How does a small protein hold on to a surface where oily and charged side chains lie side by side? That is the problem posed by this site on a nucleoside deaminase from Actinomycetes. Its helices and loops offer leucines and methionines to cover, but among them sit arginines and glutamates, which are costly to bury without a polar partner.

Here is the target sequence: MFSPRDALLLALDVAREGMELGEMPIGAVVFDDGRVLGRAYTQEQALGRRVVHADLQALLQADEALGFTRASGELTLAVNLEPCLMCMGAAITLGVSRVWFAEYATGTGPAGMRDWARSLT

And here is our starting minibinder, 71 residues long: MTEEEKEAIRIAEEAGKETLEDGKSKENAEFLIRLYLRILVPGLTRDFKIIVEIDDDGEIEIRIIPEDEDN

A model of the two together, with the target as the first chain:
């Protein structure tokens, strides 16, 4: 079981991997209780694409790992930056029940709490 | 400042310096510093002002300044 702090630190480690390759330091992990099902950093710069977000990629990885089955526990997305509308939609569709983020996106969403712990649960 | 806040500042400053030494932008370094502060200071009850300066010799100065006391 990840704490919000540990999950967000893991997402930040992933973010730093992307930053070394020229991306903004935005990373995400998706997990089921304590099992990481997806981890990704944003690839907007590397791929020249505006929608290749960390959250979306991590969610796609988790979707593949679940193999069209339901998560056995509380499926959680942890991401450094508040998810955009696109990524929230993907999270909801996959059945994510908790979203943890560290910082508000520019333009501030409704879940704009700054507390790493439990701000969205 | 609590010991947790002091340690968070140290970690964030080190990460920011590493980023700048690797040639990344001030904006990326400042963003990374802010992320560490947000994650490592539980219930973040104060804001921080982050000042990043790099001179012509590449000397890096990072100042992380608490704006309010804890609540």
């Amino acid at each position: 079981m990840f704490s919000p702090r540990d999950a967000l630190l893991l997402a930040l480690d992933v973010a730093r991997e992307g930053m070394e390759l020229g991306e903004m330091p935005i990373g995400a992990v998706v997990f089921d209780d304590g099992r990481v099902l997806g981890r990704a950093y944003t690839q907007e710069q590397a791929l020249g694409r505006r929608v290749v977000h960390a959250d979306l990629q991590a969610l796609l990885q988790a979707d593949e790992a679940l193999g069209f089955t339901r998560a056995s526990g509380e499926l959680t997305l942890a991401v450094n930056l508040e998810p955009c509308l696109m990524c929230m939609g993907a999270a909801i569709t996959l059945g994510v029940s908790r979203v943890w983020f560290a910082e508000y996106a520019t333009g501030t969403g409704p879940a704009g709490m700054r507390d790493w712990a439990r701000s969205l649960t | 400042m609590t010991e947790e806040e002091k340690e968070a500042i140290r970690i964030a400053e080190e990460a920011g310096k590493e980023t700048l030494e690797d040639g990344k932008s001030k904006e990326n370094a400042e963003f990374l510093i802010r992320l560490y502060l947000r994650i490592l200071v539980p219930g973040l009850t104060r804001d921080f002002k982050i000042i990043v300066e790099i001179d012509d010799d590449g000397e890096i100065e990072i100042r992380i300044i608490p704006e309010d006391e804890d609540n």

Every structure and binding outcome here is predicted by a computational model, not measured.

At the start, the binder's second helix makes most of the contacts. Its Phe31 rests on the target's Met24, Pro25, Ile26 and Leu81, while its Leu35, Tyr36, Ile39 and Leu40 cover the patch around the target's Leu9 and Leu12. All mutations are in the binder, and each round starts from the best design so far and is judged against it.

Round one makes two mutations in the second helix, Arg34→Lys and Arg38→Lys. By the model, the design is about as likely to bind as before. Lys34 gains a salt bridge to the target's Glu103, and Lys38 keeps the existing one but lets go of the target's Ala102. Both positions stay positive, which may be why so little changes. We keep the starting design.

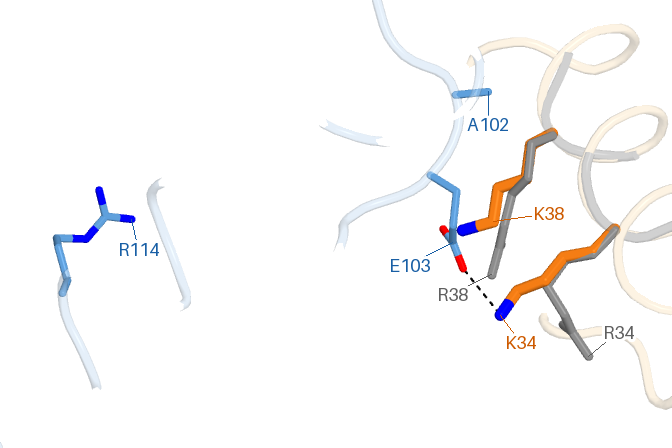
Arg34→Lys and Arg38→Lys near the target's Ala102, Glu103 and Arg114, with old side chains gray, new ones orange and target residues blue. Dashes in these pictures mark polar contacts in a single prediction; some don't hold up in repeat predictions, and the text doesn't count them.

Round two combines Phe31→Pro and Tyr36→Phe in that helix with Leu44→Pro and Arg46→Tyr in the following loop. The model finds this far less likely to bind. It cannot place the binder reliably, so we have no new contacts to read. Proline may disrupt the helix, and phenylalanine lacks the hydroxyl that Tyr36 offers the target's Arg16, but the effects cannot be separated.

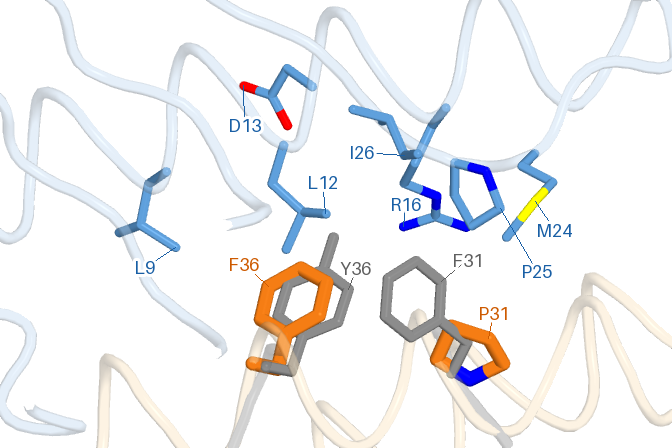
Tyr36→Phe and Phe31→Pro, laid onto the earlier pose beside the target's Leu12, Arg16, Met24 and Pro25.

Round three brings Ala15→Leu and Asp22→Glu in the first helix, along with Phe31→Tyr and, in the loop, Gly43→Ser. Binding becomes less likely, by the model. Tyr31 keeps only the target's Pro25 from the patch that phenylalanine covers, perhaps because a hydroxyl fits poorly there. Glu22 still faces the like charge of the target's Glu20, and the binder's Tyr36 loses its hydrogen bond.

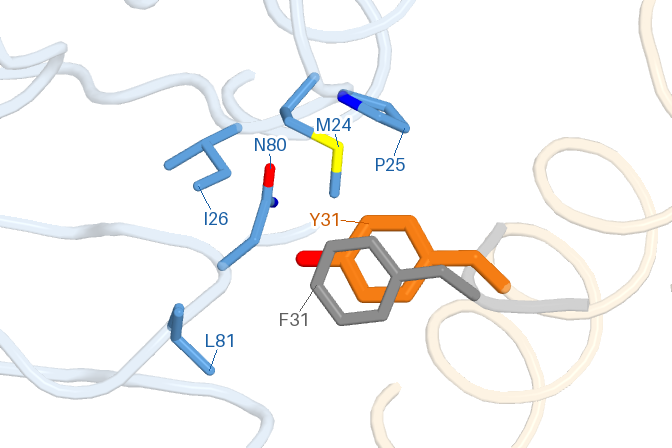
Phe31→Tyr among the target's Met24, Pro25, Ile26 and Leu81.

In round four, two helix neighbors change, Leu35→Tyr and Tyr36→Leu. This design is predicted to be much less likely to bind. Both original residues touch the target's Leu12, whereas the variant has no dependable placement. Tyrosine may be too bulky at 35, and a leucine side chain at 36 cannot hydrogen-bond to the target's Arg16.

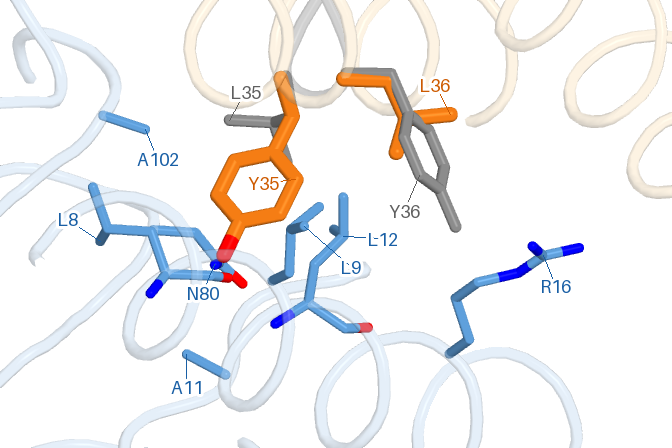
Leu35→Tyr and Tyr36→Leu, overlaid on the earlier pose near the target's Leu9, Leu12, Arg16 and Asn80.

Round five pairs Tyr36→Phe with Leu44→Phe, and the model rates it less likely to bind. Again the binder's position is uncertain. Leu44 has no stable contact to lose, so suspicion falls on the missing hydroxyl at 36, though the loop mutation could matter too.

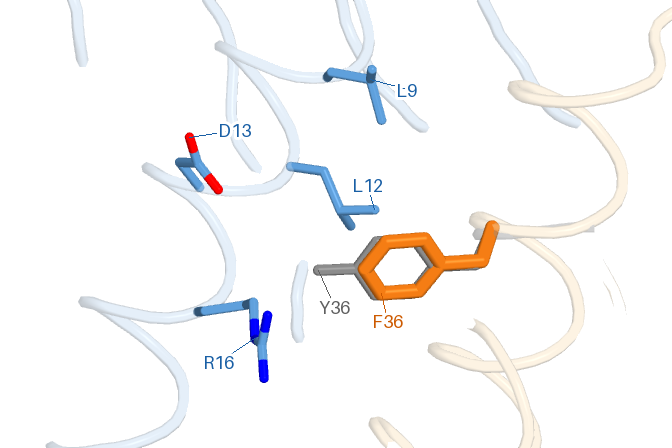
Tyr36→Phe beside the target's Leu9, Leu12, Asp13 and Arg16.

Round six pairs Arg34→Lys with Leu35→Ser. By the model, this one is more likely to bind. Leu35 simply rests against the target's Leu12 and Asn80. Serine still touches that leucine, but it hydrogen-bonds to the asparagine and adds a backbone hydrogen bond with the target's Glu103, which Lys34 only grazes. A small polar residue plausibly suits this spot, although serine is never tested alone. Both mutations carry forward.

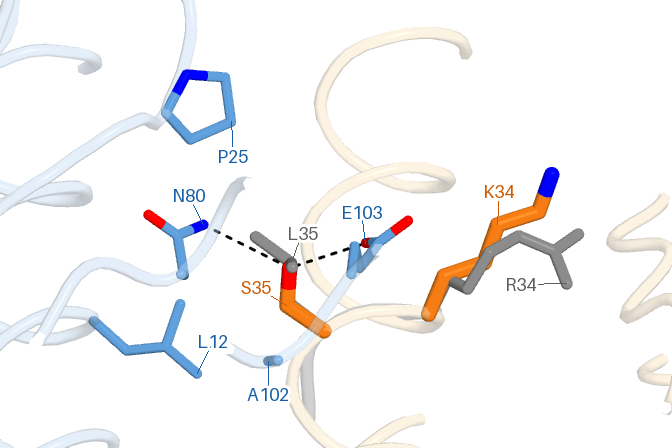
Leu35→Ser and Arg34→Lys near the target's Leu12, Asn80 and Glu103.

Round seven makes one mutation near the binder's C-terminus, Glu67→Phe. The model judges it more likely to bind. Neither side chain holds a steady contact with the target, and although the binder's Lys34 now settles against the target's Glu103, the contacts do not really explain the gain. Phe67 joins the best design so far.

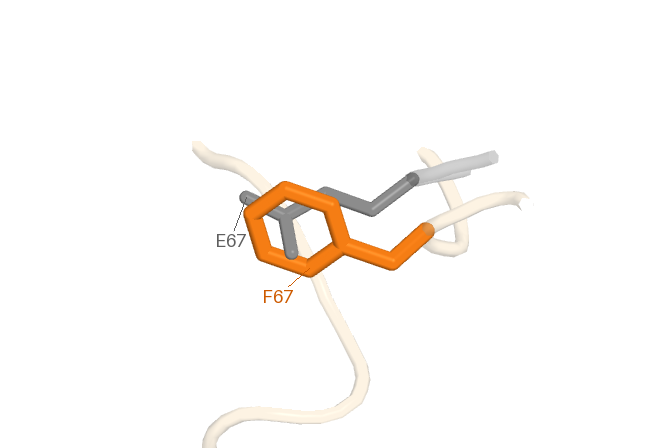
Glu67→Phe, with no target residue close enough to draw.

Round eight tries Lys24→His, in the loop between the binder's helices. The predicted likelihood of binding is essentially unchanged. Histidine keeps lysine's contact with the target's Met19 and adds a hydrogen bond to the target's Glu20. That bond may merely replace one to water. Lys24 stays.

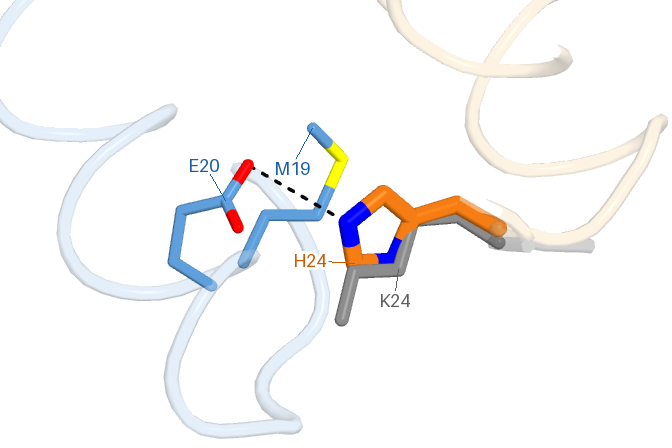
Lys24→His beside the target's Met19 and Glu20.

Round nine puts Glu27→Arg and Lys34→Tyr into the second helix, leaving the design less likely to bind, by the model. Arg27 makes fuller contact with the target's Met24, but Tyr34 hardly reaches the target's Glu103, and the binder's Arg38 and Arg46 stop packing against the target's Tyr104. Losing a positive charge beside that acidic loop may outweigh the new contact.

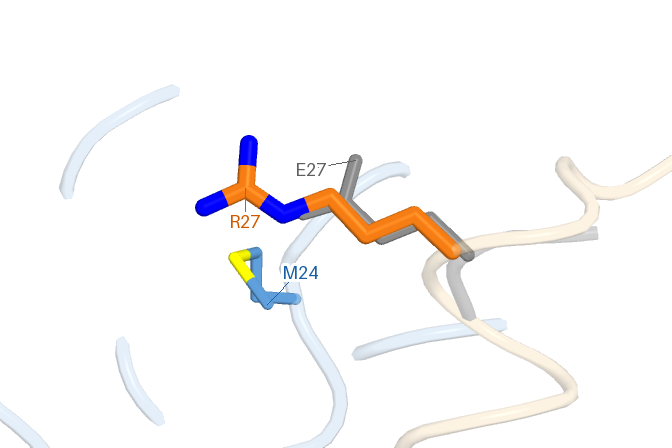
Glu27→Arg next to the target's Met24.

Round ten is Phe31→Leu with Leu44→Gln. Binding is modelled as less likely. In the best design so far, Phe31 spans the target's Met24, Pro25, Ile26, Leu81 and Glu103, while the smaller leucine reaches only the proline and isoleucine. Gln44 also gives up a faint contact with the target's Tyr104.

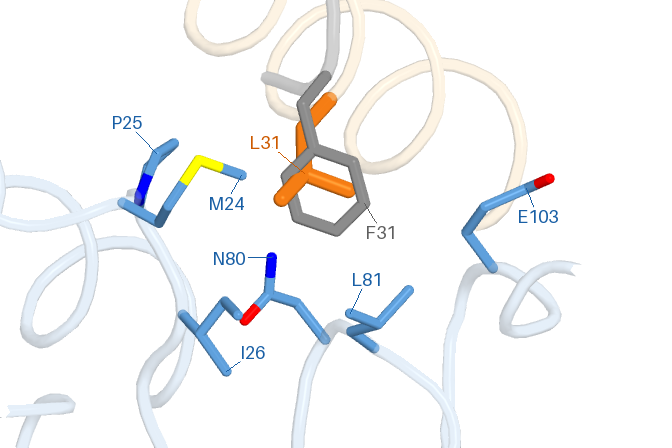
Phe31→Leu among the target's Met24, Pro25, Ile26, Leu81 and Glu103.

Round eleven takes Phe31→Leu alone. It too is less likely to bind, by the model. Leucine now touches only the target's Pro25, and the binder's Arg38 and Arg46 lose packing against the target's Glu103 and Tyr104, respectively. So this mutation is costly by itself in this background, probably because the ring covers more surface.

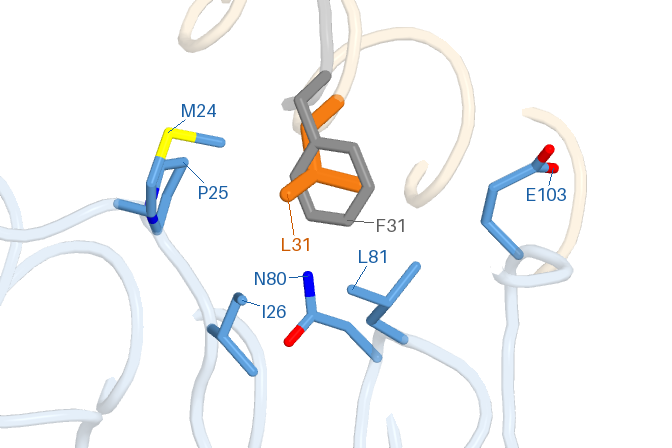
Phe31→Leu with the target's Pro25 and neighboring Met24, Ile26 and Leu81.

Round twelve combines Glu18→Thr, Leu32→Glu, Lys34→Arg and Arg46→Phe. The model makes this far less likely to bind. Glu32 and Arg34 form salt bridges to the target's Arg16 and Glu103, respectively. Yet that same target arginine loses its salt bridge from position 18 in the first helix and its hydrogen bond from the binder's Tyr36. Phe46 still touches the target's Tyr104, but without Arg46's backbone hydrogen bond. New ion pairs apparently cannot repay these losses, or the price of a charge where leucine sat.

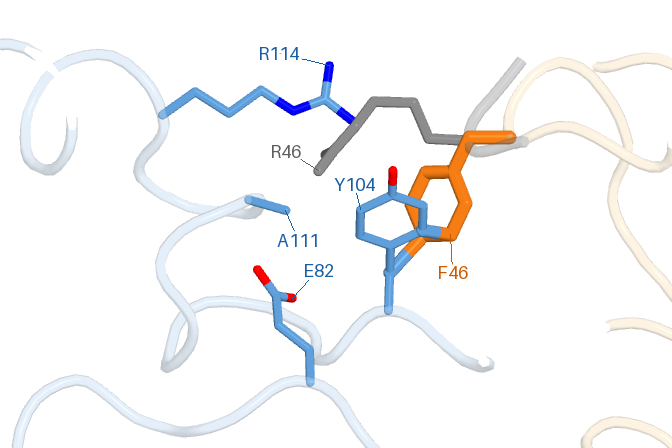
Arg46→Phe near the target's Glu82, Tyr104, Ala111 and Arg114.

Round thirteen brings Tyr36→Phe, Leu40→Pro, Thr45→Lys and Arg46→Leu, and binding is predicted to be much less likely. No trustworthy arrangement emerges. The mutations remove the hydroxyl facing the target's Arg16, put proline into a helix and alter the loop beside the target's Tyr104. Any of these could contribute.

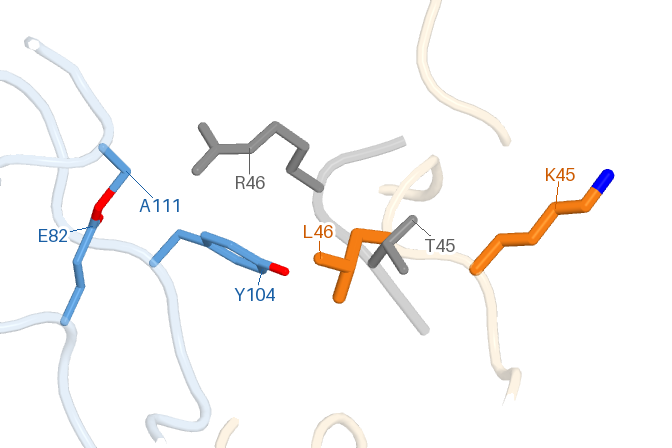
Arg46→Leu and Thr45→Lys, laid onto the earlier pose near the target's Glu82, Tyr104 and Ala111.

Round fourteen is a single mutation, Arg38→Glu. By the model, the design is far less likely to bind. Arginine lies along the target's Ala102, Glu103 and Tyr104 and forms a salt bridge with that glutamate. Glu38 keeps only the alanine contact. Since lysine is tolerated here in round one, positive charge seems to be what matters.

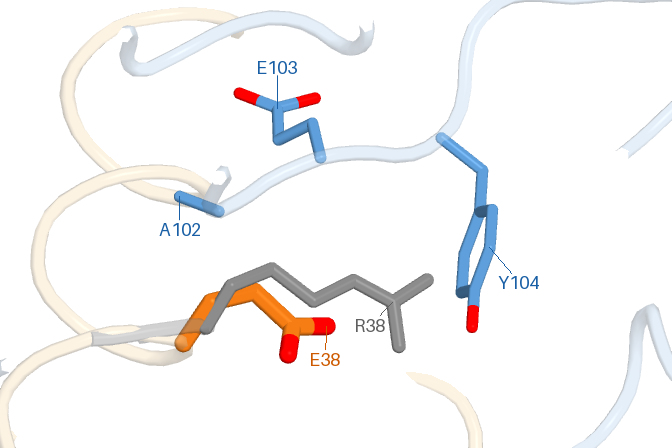
Arg38→Glu beside the target's Ala102, Glu103 and Tyr104.

Round fifteen introduces Phe31→Asp and Leu40→Lys, which the model finds much less likely to bind. The whole binder shifts. Asp31 ends up away from the hydrophobic patch, hydrogen-bonded to the target's Thr106 and near the like charge of its Glu103. Lys40 lies against the target's Leu9 and Leu12, and the binder's Glu18 loses its salt bridge. Charges probably suit these greasy sites poorly.

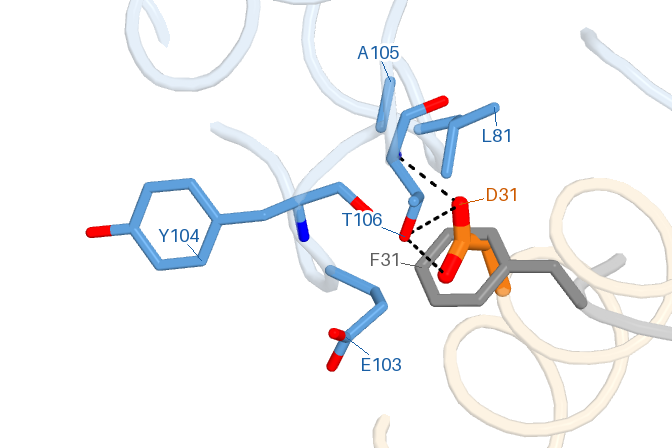
Phe31→Asp near the target's Leu81, Glu103 and Thr106, with the old binder laid onto the new pose.

Round sixteen tests Leu40→Pro alone, at the end of the second helix. Modelled binding is far less likely. Leucine leans on the target's Arg5 and Leu9, whereas proline only brushes the target's Pro4, Arg5 and Leu8. Shorter reach and a distorted helix end are both plausible causes.

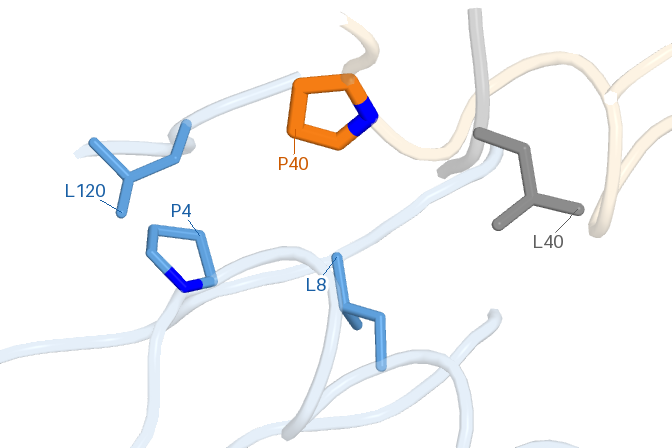
Leu40→Pro near the target's Pro4, Leu8 and Leu120, with the old binder laid onto the new pose.

Round seventeen combines Glu18→Lys, Lys24→His, Phe31→Leu and, in the first strand, Phe48→Met. The design is more likely to bind, by the model. Locally there is little to see: Lys18 forfeits the salt bridge to the target's Arg16, His24 stays on the target's Met19, Leu31 covers less than phenylalanine, and Met48 has no lasting contact. Elsewhere, though, the binder's Phe67 now lies against the target's Tyr104 and Gly109, and the binder's Arg46 hydrogen-bonds to the backbone of the target's Ala102. These gains may offset the cost of Leu31, but no single mutation can take the credit. All four carry forward.

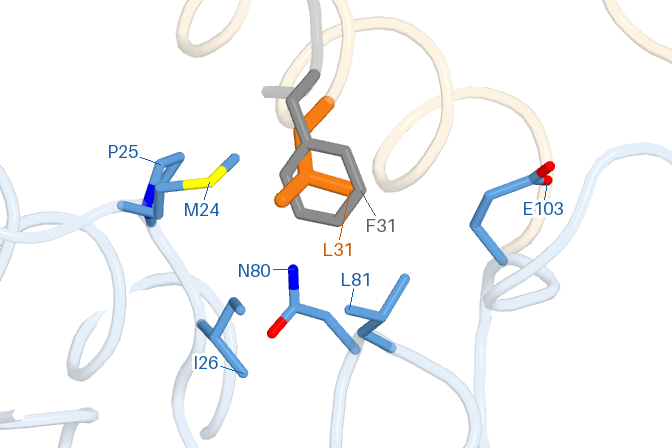
Phe31→Leu with the target's Met24, Pro25, Ile26 and Leu81.

Round eighteen makes Ile9→Tyr in the first helix and Glu53→Thr in the first strand. The model rates this more likely to bind, and both are kept. Neither position steadily touches the target before or after, so direct contacts do not explain the result.

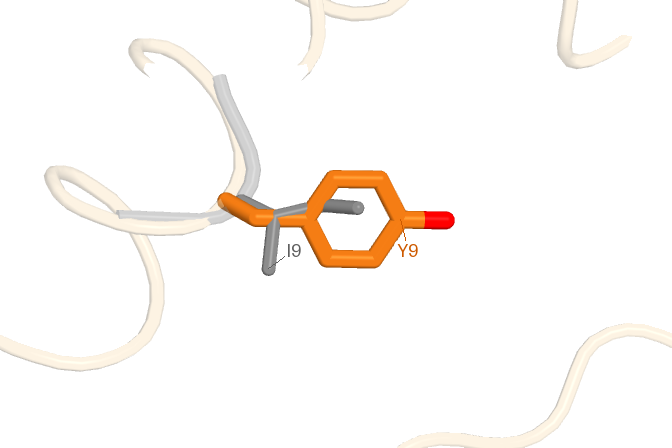
Ile9→Tyr, with no target residue near enough to show.

That design is the best overall, and by the model it is far more likely to bind than the start, with a confidently predicted interface. It carries Ile9→Tyr, Glu18→Lys, Lys24→His, Phe31→Leu, Arg34→Lys, Leu35→Ser, Phe48→Met, Glu53→Thr and Glu67→Phe.

Here is its sequence: MTEEEKEAYRIAEEAGKKTLEDGHSKENAELLIKSYLRILVPGLTRDMKIIVTIDDDGEIEIRIIPFDEDN

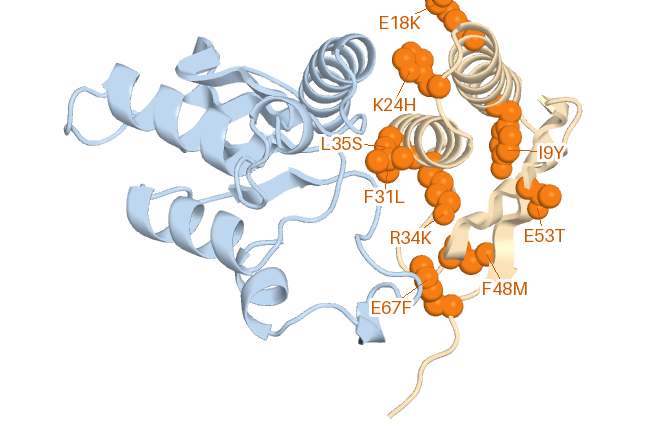
The whole final complex, with the target pale blue, the binder pale orange and side chains that differ from the start as orange spheres.

So what does this target want? The predictions favor a helix whose Leu32, Tyr36, Ile39 and Leu40 cover the target's leucine patch, with polar partners set alongside. The clearest is a positive side chain at binder position 38, facing the target's Glu103. Tyrosine at 36, for the target's Arg16, and serine at 35, for its Asn80, also appear favored, though neither position is changed alone. Binder position 31 does best with a hydrophobic side chain over the target's Pro25: phenylalanine wins the direct comparison, while leucine serves in the right company. Beyond the helix, the best design brings its Arg46 and an aromatic residue at 67 against the target loop around Tyr104.

The predictions argue against proline in the contact helix, a negative charge at 38, and combinations that put charges at 31, 32 or 40 or remove the hydroxyl at 36. They also warn us against judging a mutation by one new salt bridge or hydrogen bond before seeing what the rest of the interface gives up.